Researcher: The target is the nitrogenase-associated protein from Zymomonas mobilis.

Target sequence: MAVVNFFGKPTCRGNRRQREILESSGHTILFHNILEQPWTEKTLAPFLGMLPPKEWFNRAAVRVKSGEVIPDELTASQAMHLILEDHALLRRPLLESEDIRQVGWNPEAVDKWLGLRPDQDHGSEACAHPKHKNIA

Starting binder sequence: SDEEFRERFLRFARQLESLARYENPDNPEYNEKQRQEILEALAEFLEKNRGYSKGSKYYKEYRELLKRLEKSKDFRELIELLRRLVRR

Modeller: Nothing here is measured in a lab: the structures and the effects of mutations are all computed predictions.

Researcher: Does the N24D variant lose or gain affinity relative to the starting design?

Modeller: It is predicted to gain affinity and becomes the running best. Binder position 24 sits in a loop and rests against target P38, whether as asparagine or as the similarly shaped aspartate. Nearby, binder Y30 now packs against target Q37. That may contribute, but the new negative charge has no evident partner.

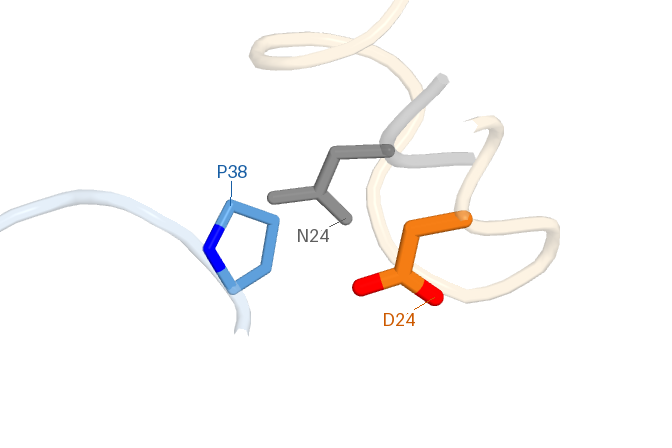
N24D beside target P38, with the old side chain in gray, the new one in orange and target residues in blue. These views use one predicted model apiece and draw its polar contacts as dashes; the discussion ignores those that don't recur across predictions.

Researcher: Tell me plainly whether N27H helps or harms binding.

Modeller: It harms predicted binding badly. Binder N27, also in the loop, only grazes target P38, yet with histidine there the binder has no reliable placement on the target. So faint a contact doesn't explain the loss. Perhaps asparagine supports the loop's shape.

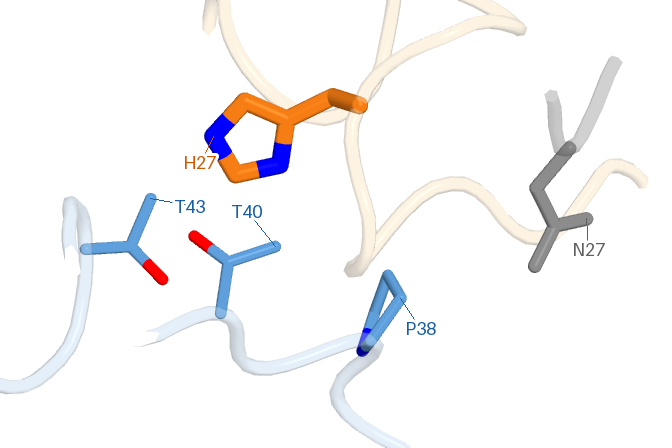
N27H laid onto the earlier design's pose, near target P38, T40 and T43.

Researcher: Is the binder improved by L16N?

Modeller: It appears not; predicted binding worsens sharply. Binder L16, in the first helix, lies against L30 on a target strand, one leucine against another. With asparagine, no convincing complex emerges. A smaller, polar side chain probably makes a poor partner for that greasy surface.

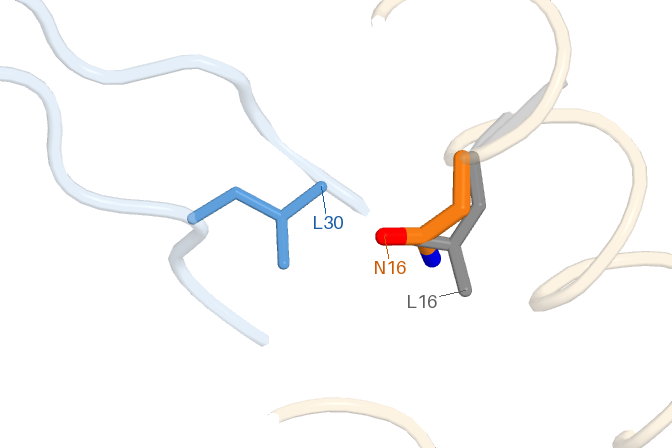
L16N laid onto the earlier design's pose, beside target L30.

Researcher: Is R11Q a neutral change as far as binding goes?

Modeller: No, it's predicted to be highly detrimental. Binder R11, in the first helix, forms a salt bridge with target E98 in the starting design, though in the running best it only brushes E98 and M1. Glutamine leaves the binding arrangement uncertain. Losing a positive charge near an acidic loop may matter, but these light contacts hardly account for the effect.

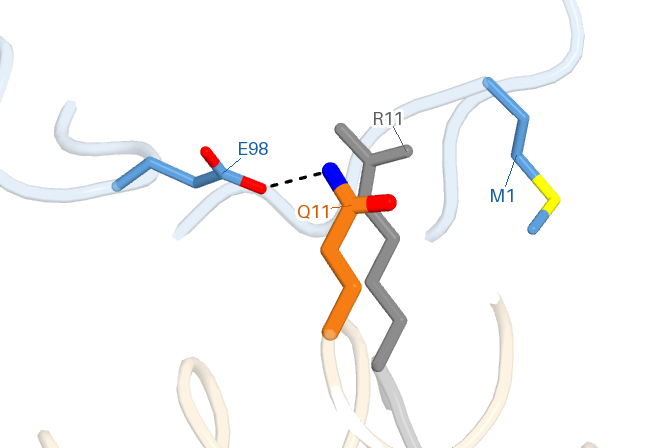
R11Q with target M1 and E98.

Researcher: Would L16W likely compromise the binder's hold on the target?

Modeller: Yes, the modelled hold is much weaker. Leucine's contact with target L30 gives way to a complex that can't be placed with confidence. Tryptophan is hydrophobic too, so greasiness alone seems insufficient, and its broad double ring may be too bulky here.

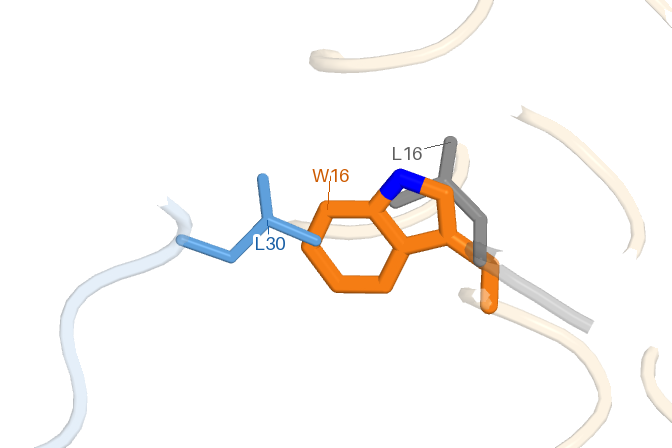
L16W beside target L30.

Researcher: Does the Q15F variant lose or gain affinity relative to the running best?

Modeller: It is predicted to lose a great deal. Binder Q15, in the first helix, hydrogen-bonds to the backbone of target V3 and packs against V3 and E98. Phenylalanine's side chain cannot make that bond, which may be why the variant has no trustworthy pose.

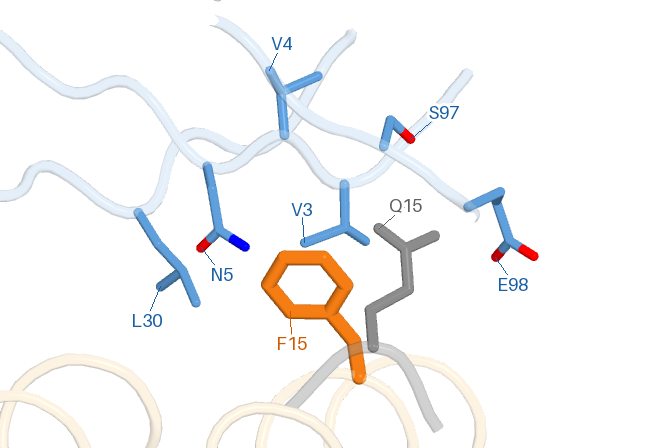
Q15F with target V3, V4, N5, L30, S97 and E98.

Researcher: And does Q15E help or harm?

Modeller: It helps, by prediction, so the running best becomes N24D+Q15E. Glutamate keeps the hydrogen bond to the target's V3 backbone and the packing on V3, but no longer leans on E98. The binder shifts, bringing its L16 against target V3 and its L19 against V3 and V4. I infer that position 15 suits a hydrogen-bond acceptor, and that the gain comes from the closer hydrophobic fit.

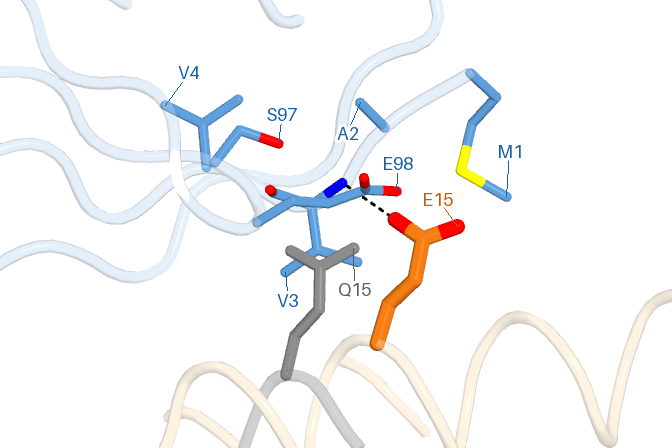
Q15E with target M1, A2, V3, V4, S97 and E98.

Researcher: Does Y30E improve the binder?

Modeller: It appears not; the prediction is far worse. Binder Y30, in the second helix, hydrogen-bonds to target H32 and Q37 and packs against the target's Q37 and P38. With glutamate, no dependable pose is found. It can accept hydrogen bonds, but probably lacks the reach and flat aromatic face that let tyrosine do both jobs.

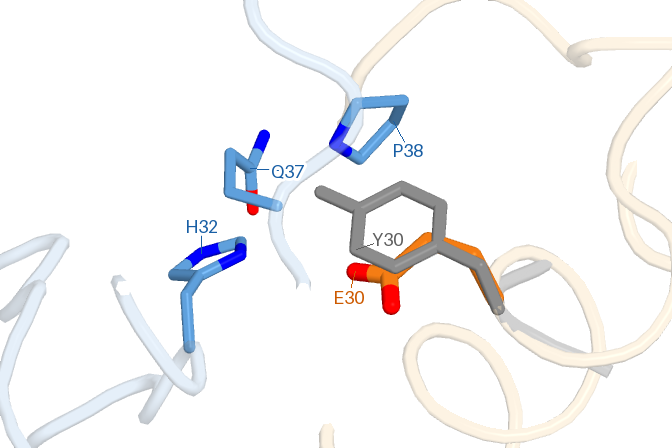
Y30E laid onto the earlier design's pose, with target H32, Q37 and P38.

Researcher: Is L16W neutral now that Q15E is in place?

Modeller: No, it's again strongly detrimental in the prediction. Binder L16 now touches both V3 and L30 of the target, and tryptophan once more leaves the complex unresolved. The shifted binder seems no more able to accommodate the large ring.

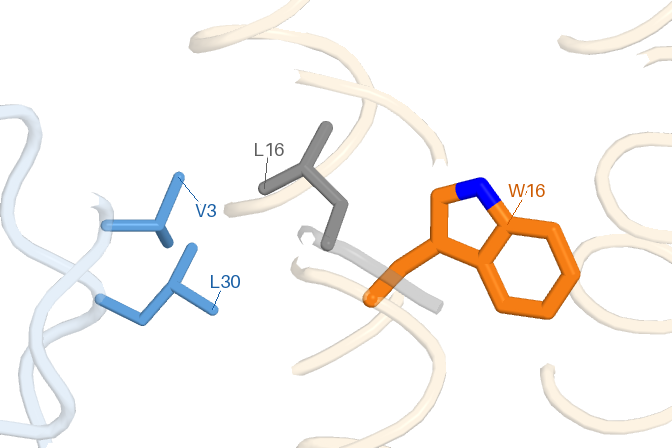
L16W laid onto the earlier design's pose, with target V3 and L30.

Researcher: Would L19G likely compromise the hold?

Modeller: Yes, it's expected to loosen it severely. Binder L19, in the first helix, nestles among target V3, V4, N5, E96 and S97, and its backbone hydrogen-bonds to N5. Glycine keeps only a trace of contact with N5. Binder Y22 trades target T43 for N5 and H32, and binder Y30 stops packing on target Q37 and P38. A new hydrogen bond from binder Q34 to the target's F31 backbone doesn't compensate. Removing the leucine probably leaves a gap and unsettles its neighbours.

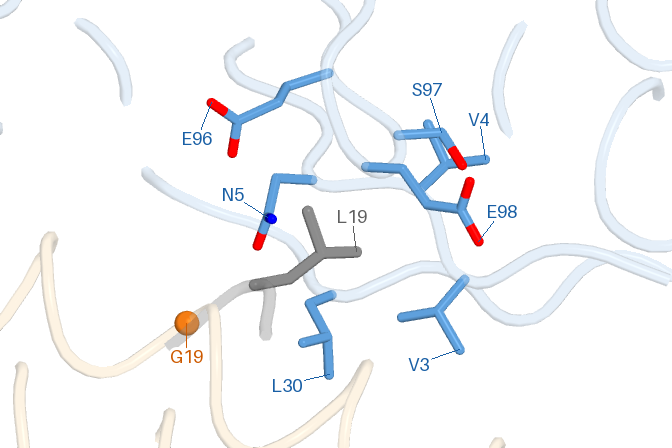
L19G with target V3, V4, N5, L30, E96, S97 and E98.

Researcher: Does the R21N variant lose or gain affinity?

Modeller: It loses heavily in predicted affinity. Binder R21 reaches from the loop to form salt bridges with target E96 and D99, packs on E96 and hydrogen-bonds to the E98 backbone. Short, uncharged asparagine makes no lasting contact with the target. Arginine's length and charge seem well matched to this acidic patch, despite the positive target R101 close by.

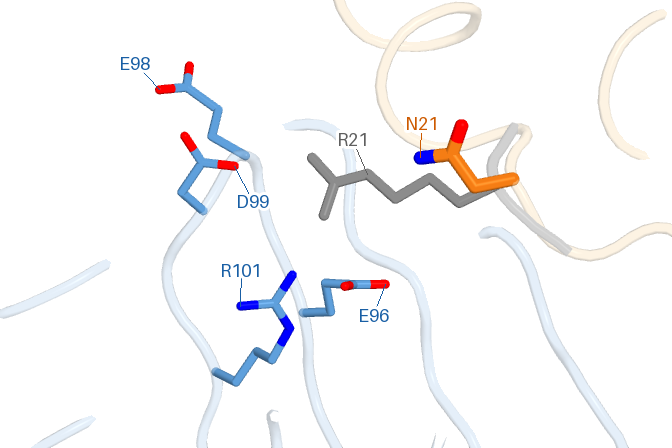
R21N with target E96, E98, D99 and R101.

Researcher: Tell me plainly whether E37R helps or harms.

Modeller: Neither, really: predicted binding is about the same, and the running best stays. Binder E37, in the second helix, packs on target F31 and hydrogen-bonds to its backbone, whereas arginine scarcely reaches it. The binder shifts, and its R11 gains a salt bridge with target E98 and a hydrogen bond to the M1 backbone. Binder E15 swaps its bond to the V3 backbone for one to target N5, while binder L16 and L19 come off V3. The gains and losses appear to cancel.

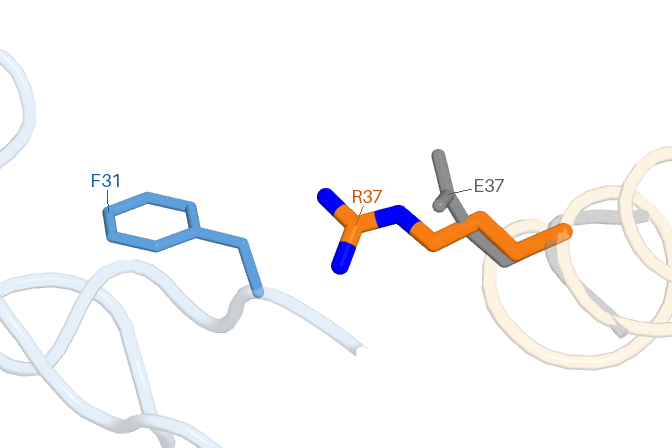
E37R beside target F31, with the old binder laid onto the new pose.

Researcher: Is the binder improved by L19E?

Modeller: It appears not; predicted binding falls steeply. In place of leucine's broad contact with target V3 to N5, E96 and S97, glutamate yields no credible pose. It would probably bury a negative charge among valines and beside the acidic target E96.

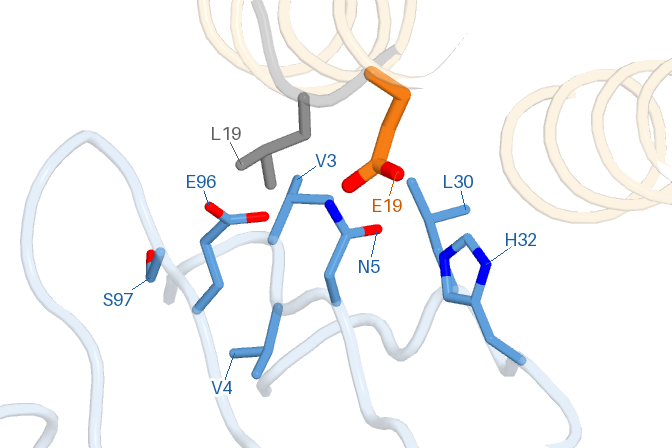
L19E laid onto the earlier design's pose, with target V3, V4, N5, L30, H32, E96 and S97.

Researcher: Is E37Q a neutral change?

Modeller: No, it's predicted to be beneficial, and the running best becomes N24D+Q15E+E37Q. The binder's new glutamine keeps the packing on target F31 and the hydrogen bond to its backbone, and adds packing on target L30. An uncharged amide may sit more comfortably by these hydrophobic residues than glutamate or arginine does. The gain comes even though binder E15 now lies near the like-charged target E98.

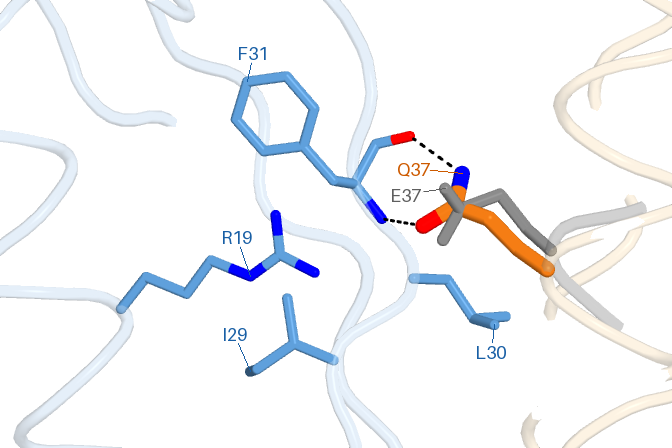
E37Q with target R19, I29, L30 and F31.

Researcher: With E37Q in place, would L19G likely compromise the hold?

Modeller: Yes, the modelled hold is plainly weaker, though the drop is smaller than before. Leucine's packing on target V3 to N5, E96 and S97 shrinks to glancing contacts with N5 and L30. Binder Y22 again leaves target T43 for N5 and H32, and binder Y30 loses target P38. The leucine still seems necessary to fill this space.

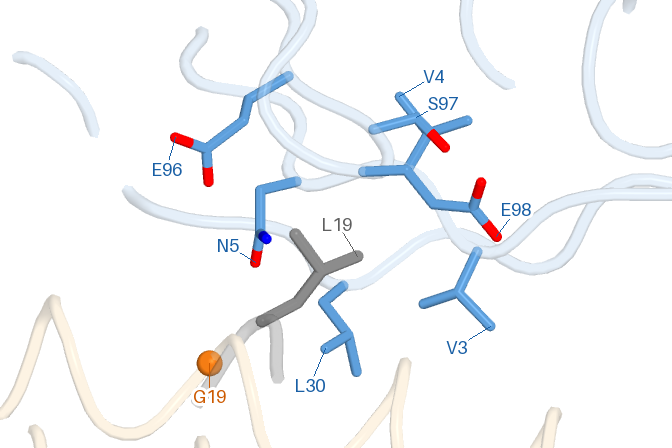
L19G with target V3, V4, N5, L30, E96, S97 and E98.

Researcher: Does the L16E variant lose or gain affinity relative to the running best?

Modeller: It is predicted to lose a lot. Binder L16 covers target V3 and L30, and with glutamate the binder finds no convincing position. Polar, bulky and charged replacements all fare badly here, which suggests a need for both leucine's size and its hydrophobicity.

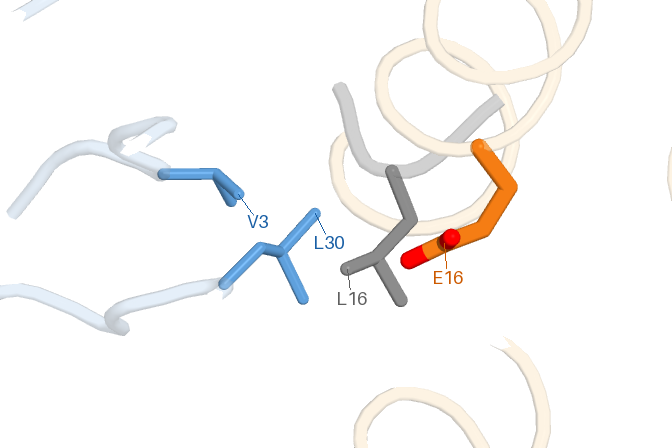
L16E laid onto the earlier design's pose, with target V3 and L30.

Researcher: Which design is best overall?

Modeller: N24D+Q15E+E37Q. It is predicted to bind far better than the starting design, and its interface is modelled with confidence.

Final binder sequence: SDEEFRERFLRFARELESLARYEDPDNPEYNEKQRQQILEALAEFLEKNRGYSKGSKYYKEYRELLKRLEKSKDFRELIELLRRLVRR

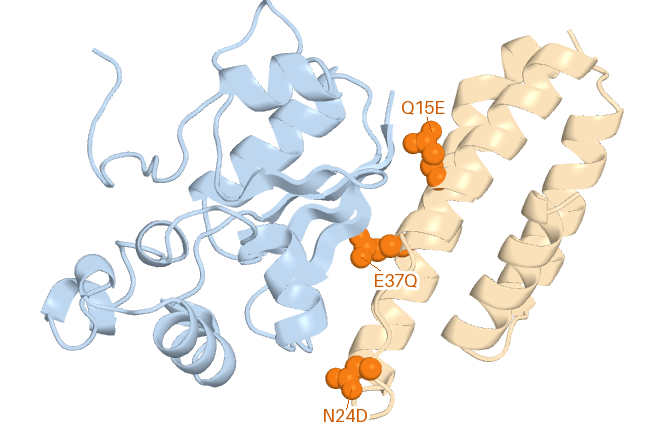
The whole final complex, with the target in pale blue, the binder in pale orange and the side chains that differ from the start as orange spheres.

Researcher: What does this target want from a binder?

Modeller: The predictions favor a hydrophobic core against the target's strands, with binder L16 on target V3 and L30, and binder L19 among V3 to N5, E96 and S97. Binder F12 adds packing on target V3 and T28, though it isn't varied here.

Around that core, they favor side chains that hydrogen-bond to the target's backbone: glutamate at binder position 15 for V3, and glutamine at 37 for F31. The target's acidic E96 and D99 suit a long, positive arginine at binder position 21. Binder Y30 supplies an aromatic ring and hydrogen bonds around target H32, Q37 and P38, while the untested binder Y22 meets target F7, T43 and E96. Aspartate is preferred to asparagine at binder position 24, for unclear reasons.

The binder changes they disfavor are polar or oversized residues at 16, glycine or glutamate at 19, phenylalanine at 15, and the loss of arginine at 21 or tyrosine at 30. They also favor keeping binder R11 and N27, because even these lightly touching residues prove costly to replace in the modelled complexes.